Mutating an antibody Fv against the Cyn operon transcriptional activator

The antibody covers a patch of the Cyn operon transcriptional activator from Pseudomonadota, running from a group of helices onto neighboring strands and loops. This surface mixes hydrophobic side chains with charges of both signs.

Target sequence: MERLKRMSVFAKVVELGSFTAAARQLQMSVSSISQTVAKLEDDLQVKLLNRSTRSLGLTEAGKIYYQGCRRMLYEAPGGA

Starting Fv, the first lead: VH: QVQLVQSGAELKKPGASVKLSCKASGYTFTRYEISWVKQATGQGLEWIGEIDPYNDDTYYNEKFKGRATLTADKSTSTAYMELRSLRSEDSAVYFCARRYLDTPIDIWGTGTTVTVSS VL: DIQMTQSPSSLSASVGDRVTITCKASDHIDGDIAWYQQKPGQAPRLLISGASDRETGVPSRFSGSGTGKDYTLTISSLQPEDFATYYCQQYYETPPTFGGGTKVEIK

Co-folded model of the target and the binder:
Amino acid sequence: MERLKRMSVFAKVVELGSFTAAARQLQMSVSSISQTVAKLEDDLQVKLLNRSTRSLGLTEAGKIYYQGCRRMLYEAPGGA
Amino acid sequence: QVQLVQSGAELKKPGASVKLSCKASGYTFTRYEISWVKQATGQGLEWIGEIDPYNDDTYYNEKFKGRATLTADKSTSTAYMELRSLRSEDSAVYFCARRYLDTPIDIWGTGTTVTVSS
Amino acid sequence: DIQMTQSPSSLSASVGDRVTITCKASDHIDGDIAWYQQKPGQAPRLLISGASDRETGVPSRFSGSGTGKDYTLTISSLQPEDFATYYCQQYYETPPTFGGGTKVEIK
């Protein structure tokens, strides 16, 4: 359950390309979004996101993980 | 609990250098960047720069570029700022602070007072 | 660099008063603004991010609003512990920049 919540937050940040936009849509603070993604990275022992001058960047691990998140969230049993 | 504990006050002469430390605890040090912020007495806040302890990438405010050097020691979870060629206008409280990528600072350090006088 | 112009620089108010502090950005920042509270001898504390999102543990009397370049922090009913200096910060681009601060003093 906790892993799925963190995956959903990460996926939303990637989809929207913005911590602020994800925070607004999920009705969370920007700080809560960042802490959730940082905890996900901790659990996975990998960096998923990079700083970018123009947009939020994905690492190679981040791209792979995002693809997995989309499969779990959109193709999970129960059709959610 | 998440904490950033900074080194003690420094008294320096013009032209000298100072190296300030910032010890992180209560979280995985490499998950967050460490920013450094200056607050001169009775003045506002000014961002100096930032280091990503994961890969040692650094970013500097152009105003401090060439005088400030940011480093991090993963083995001790400690970030450092060295400021060279000190001037009287460098007298200030210096904060370290953590943030995650392009989000706001969520935890501030205890601050270190630097006094530069002849 | 994006400049943050914060006003007023100081104000005096009584407990129970409604206090409004404004920040104007020199360019658009798309709601990437934070508000900090700083008491004498202490480090700043994050109150609000994303223009309007209150941090955990921050009382509901603190609210933020704004779009584009114009942003506001409001304290709906000032309490004794709210006498402090408040700063805005844009985190839309590097370097992140702060407003000049607003000192809120007891009348």

Numbering is sequential along each chain, and antibody residues are labelled heavy or light. All structures and binding effects here come from computation, not measurement.

Variant 1. Heavy Y100->F + heavy D102->W. The tyrosine packs against target F19 and a helix, hydrogen-bonding to E41, while the aspartate forms a salt bridge with target R51. For this binder, the pair is predicted to hinder binding greatly. Phenylalanine keeps most of the packing and tryptophan lies along the target's R51 to L56 stretch, but both polar contacts disappear, which may outweigh the added packing here.

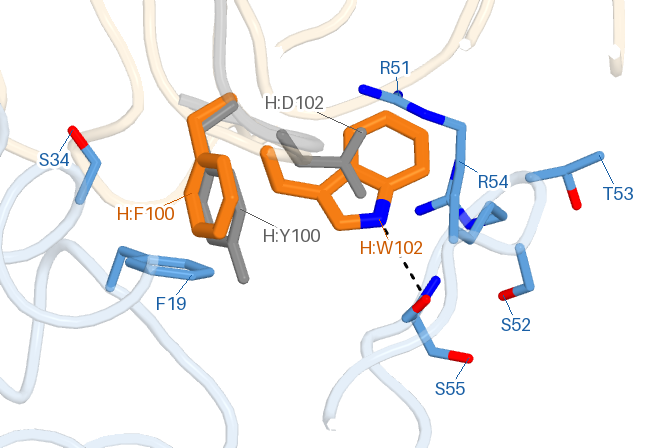
Heavy Y100->F + heavy D102->W near target F19, S34 and R51 to S55, with old side chains gray, new ones orange and target residues blue. Here and below, any dashes link polar atoms that lie close in one sampled model; the text follows the consensus of the predictions, so the two can differ.

Variant 2. Heavy Y54->G + light D32->T. The tyrosine rests on target K47, and the aspartate hydrogen-bonds to target T20. The likely effect is that binding gets weaker. Glycine has no side chain to reach K47, and threonine meets T20 without the hydrogen bond. Either loss could be responsible.

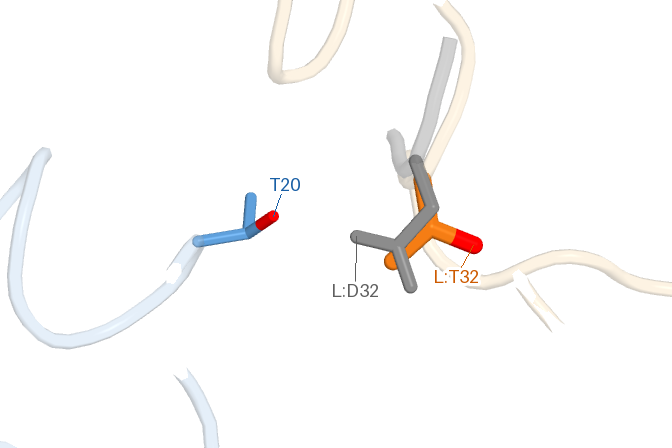
Light D32->T beside target T20.

Variant 3. Heavy R99->K. This arginine sits close to another positive charge, target R51. The predicted binding verdict is steady. Lysine preserves that arrangement. Heavy D102 loses its salt bridge at no apparent cost, so that bridge alone may not explain variant 1.

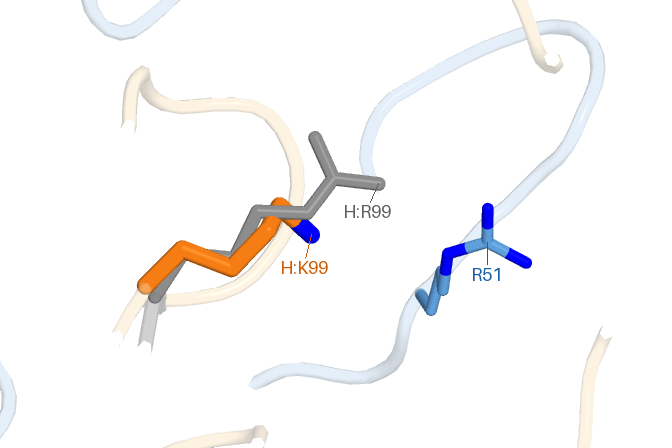
Heavy R99->K beside target R51.

Variant 4. Light T94->D + light P96->L. The threonine only grazes target R51, and the proline makes no lasting contact. The modelled complex binds more tightly than the current lead, and both mutations are kept. Light D94 forms a salt bridge with R51 as heavy D102 loses its own, while light L96 stays off the target. The new charge pairing is a plausible cause, though neither mutation is tested alone.

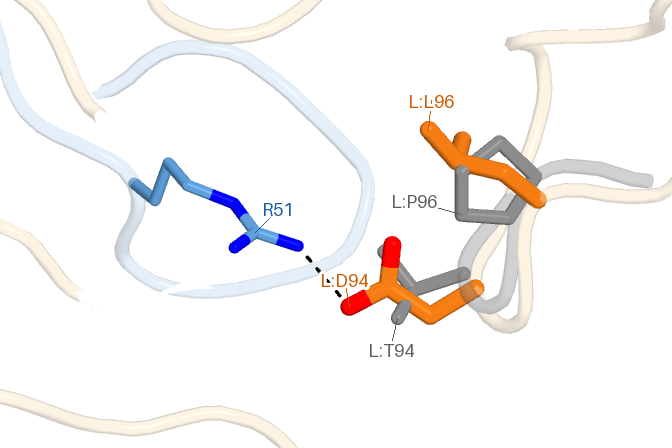
Light T94->D + light P96->L near target R51.

Variant 5. Heavy Y54->V changes the ring resting on target K47. We'd expect binding to be weaker than the current lead's. Valine still touches K47, but other heavy-chain packing on target A38 and L56 lapses. A broad ring probably supports the lysine's long carbon chain better.

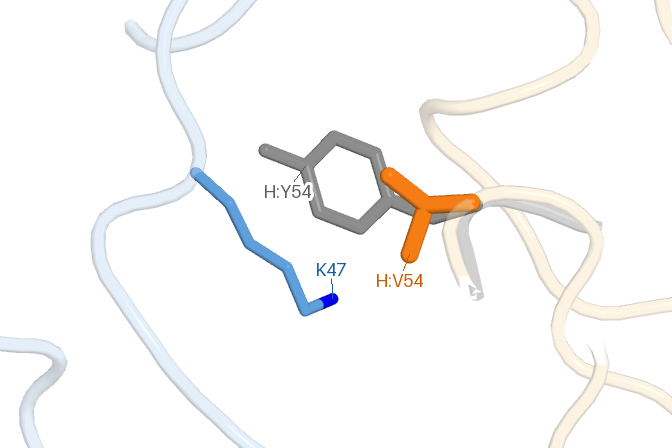
Heavy Y54->V beside target K47.

Variant 6. Heavy R99->P replaces the positive charge near target R51. As a result, much predicted affinity is lost. Proline makes no stable target contact, and heavy R31 loses its salt bridge to target D42. Proline's constrained backbone may distort CDR-H3, outweighing any relief from repulsion.

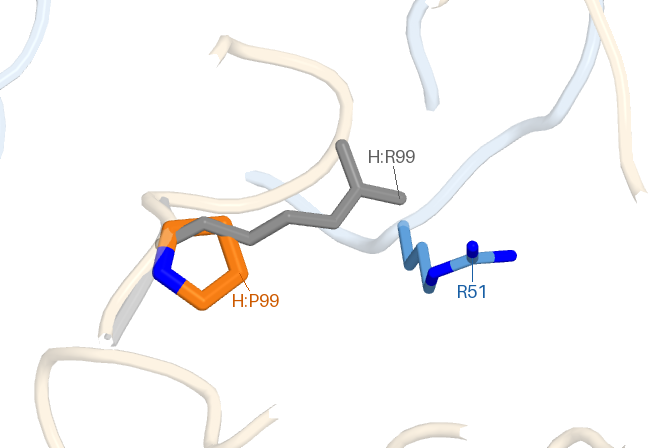
Heavy R99->P near target R51.

Variant 7. Light D32->Y + light Y91->F. Both original residues hydrogen-bond to target T20 in the starting model. For this binder, the pair is expected to hinder binding. The new tyrosine packs on T20 and bonds to target S18 instead, while phenylalanine scarcely reaches the target. T20 may prefer a polar partner.

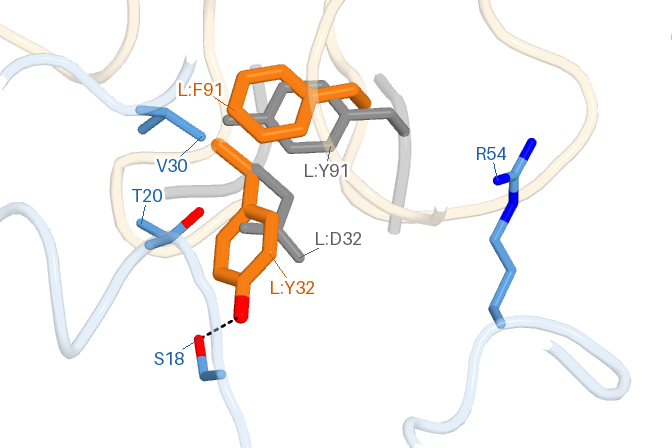
Light D32->Y + light Y91->F near target S18, T20 and V30.

Variant 8. Heavy Y100->F + heavy D102->W, now on the lead from variant 4. The tyrosine has its earlier contacts, but the aspartate only brushes target R51, S55 and L56. The likely effect is that binding gets stronger, and this becomes the current lead. Phenylalanine retains most of the packing, while tryptophan covers target R51 and T53 to L56 and hydrogen-bonds to the S55 backbone. Only the two light mutations distinguish this from variant 1. With light D94 pairing with R51, heavy 102 is perhaps free to trade charge for packing.

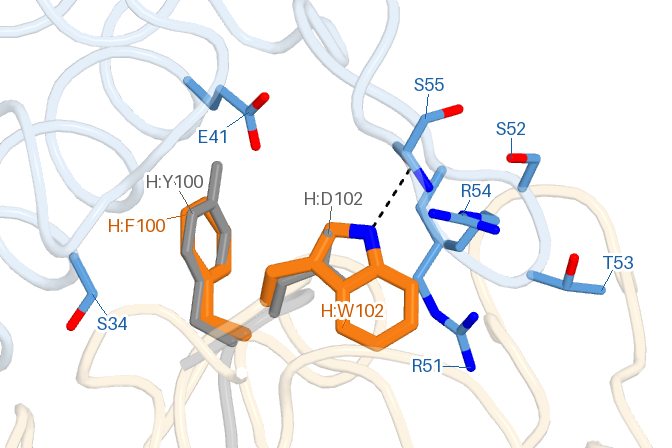
Heavy Y100->F + heavy D102->W near target S34, E41 and R51 to S55.

Variant 9. Heavy Y59->D + light Y91->Q. The heavy tyrosine packs on target R51 and S52 and bonds to the R51 backbone, while the light one skims target T20 and V30. The computed binding verdict is much worse. Aspartate hardly reaches R51, glutamine loses contact, and light D94 lets go of target T53. Removing either ring could loosen the interface.

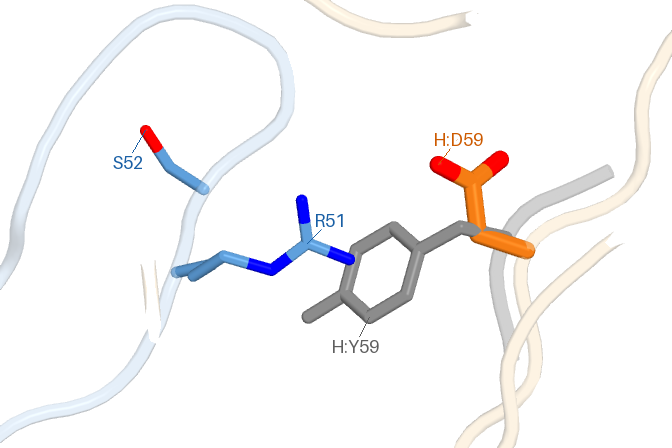
Heavy Y59->D near target R51 and S52.

Variant 10. Heavy R31->L. The arginine packs on target A38, E41 and D42, forming a salt bridge with D42. The complex is predicted to bind more tightly than the current lead, so the mutation is carried forward. Leucine lies against target E41, D42 and K47, and heavy Y54 gains contact with target V46. Although this bridge and one from heavy D52 to K47 go, covering the carbon portions of those charged side chains seems worth more.

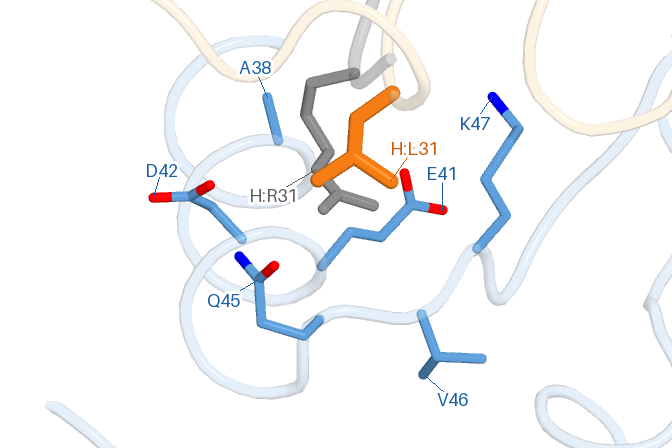
Heavy R31->L near target E41, D42, V46 and K47.

Variant 11. Heavy Y59->F removes the hydroxyl from a residue that bonds to the target R51 backbone and packs on R51 and S52. We'd expect binding on par with the current lead's, which stays in place. The packing survives without the hydrogen bond, suggesting that the ring does the work.

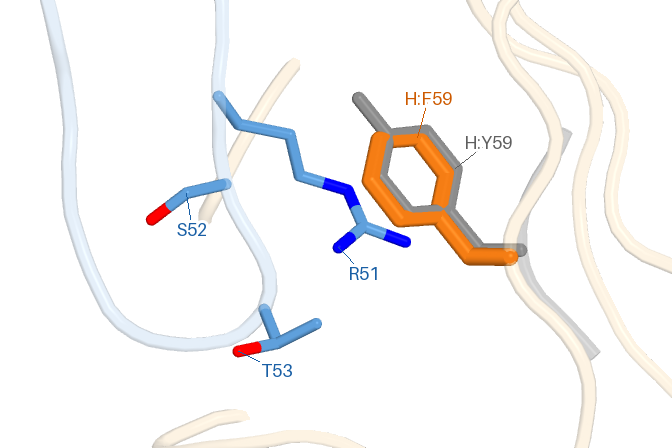
Heavy Y59->F near target R51, S52 and T53.

Variant 12. Heavy R99->F puts a ring in place of the charge beside target R51. As a result, predicted affinity is lost. Phenylalanine packs on R51, but heavy Y59 loses its hold there. Since only lysine has proved a neutral substitute, this position may need a long, flexible, positive side chain.

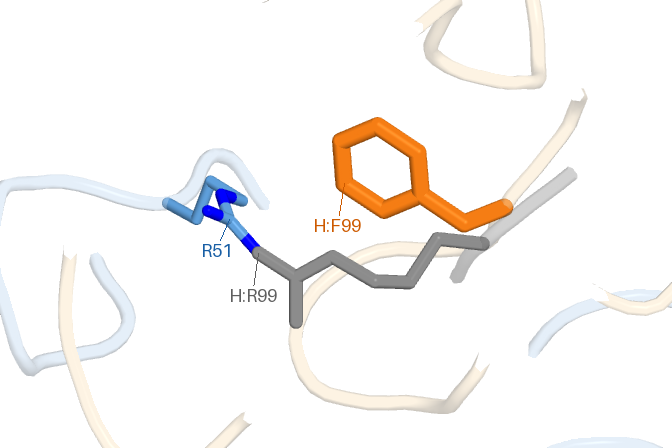
Heavy R99->F beside target R51.

Variant 13. Light D30->N + light D53->T. The first aspartate bonds through its backbone to target R24, and the second touches target S29 and bonds to the V30 backbone. For this binder, the pair is predicted to hinder binding severely. Both hydrogen bonds vanish, as do some heavy-chain contacts with target K47. One or both aspartates probably help seat the Fv.

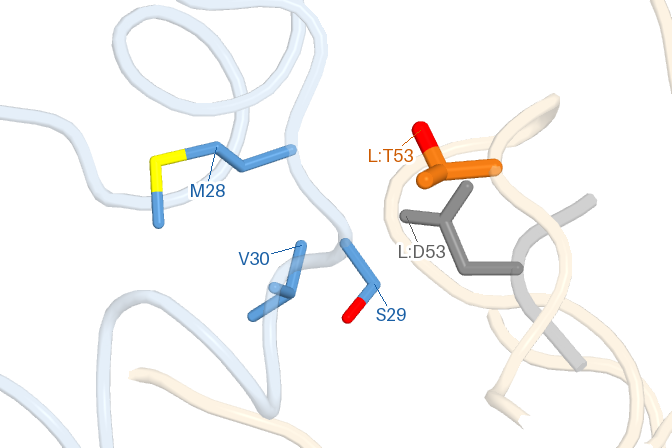
Light D53->T near target M28, S29 and V30.

Variant 14. Heavy F100->W enlarges the ring packed against target F19, S34, V37, A38 and E41. The likely effect is that binding gets weaker. Tryptophan keeps these contacts and adds a hydrogen bond to E41, but heavy T28 and L31 change partners. The extra bulk may disturb its neighbors.

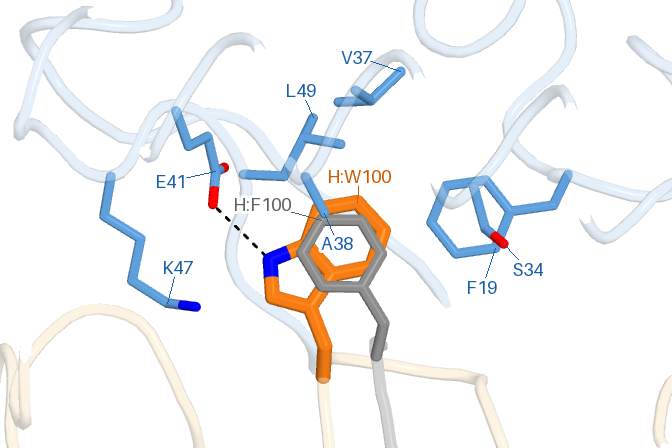
Heavy F100->W near target F19, S34, V37, A38 and E41.

Variant 15. Heavy D52->Y alters a residue that now makes only faint contact with target K47. The predicted binding verdict is far worse. Tyrosine hydrogen-bonds to target K47 and R51, but the Fv shifts and heavy E33 loses its salt bridge to K47. The ring probably cannot fit the original arrangement.

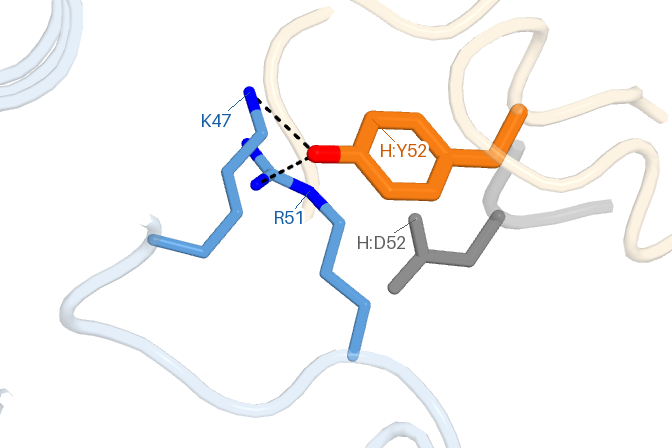
Heavy D52->Y near target K47 and R51.

Variant 16. Heavy W102->R + light D94->L. The tryptophan covers the target's R51 to L56 stretch, while the aspartate pairs with R51 and holds T53. The modelled complex binds far less tightly than the current lead. Arginine finds backbone hydrogen bonds but covers less of the loop, and leucine forfeits the salt bridge. Making the antibody more positive opposite target R51 and R54 is a likely cause.

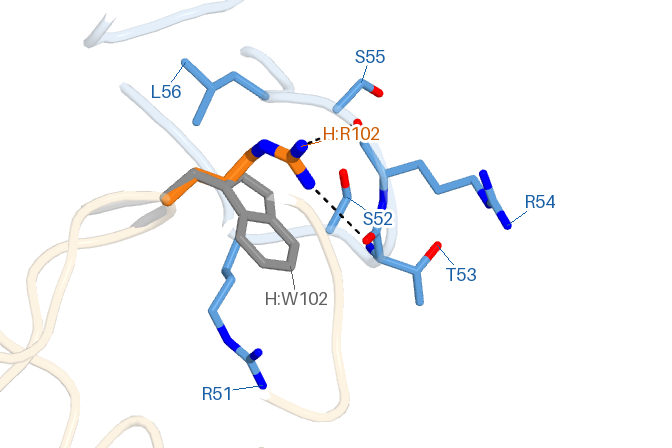
Heavy W102->R + light D94->L near target R51 to L56.

The best design is variant 10, carrying heavy R31->L + heavy Y100->F + heavy D102->W + light T94->D + light P96->L. Its interface is modelled with confidence, and its predicted binding is far stronger than the starting antibody's.

Final Fv: VH: QVQLVQSGAELKKPGASVKLSCKASGYTFTLYEISWVKQATGQGLEWIGEIDPYNDDTYYNEKFKGRATLTADKSTSTAYMELRSLRSEDSAVYFCARRFLWTPIDIWGTGTTVTVSS VL: DIQMTQSPSSLSASVGDRVTITCKASDHIDGDIAWYQQKPGQAPRLLISGASDRETGVPSRFSGSGTGKDYTLTISSLQPEDFATYYCQQYYEDPLTFGGGTKVEIK

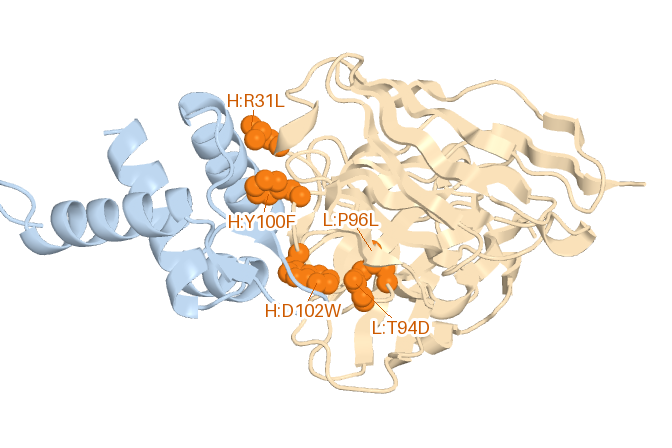
The final complex, with the target pale blue, the antibody pale orange and side chains that differ from the start as orange spheres.

For this target, the predictions favor a hydrophobic CDR-H3 core: phenylalanine at heavy 100 against target F19 and V37, the original heavy L101 beside it, and tryptophan at heavy 102 along the target's S55 loop. That aromatic pair is favored only with light D94 and L96 present. Acidic side chains face the target's basic ones, with heavy E50 and light D94 at R51, heavy E33 at K47 and light E93 at R54. Around this core, the models favor leucine at heavy 31, rings at heavy 54 and 59, and arginine or lysine at heavy 99. Light D30, D32 and D53 seem worth keeping for their hydrogen bonds, although each was changed only as part of a pair. The predictions argue against extra bulk at heavy 52 or 100, small residues at heavy 54, and proline or phenylalanine at heavy 99.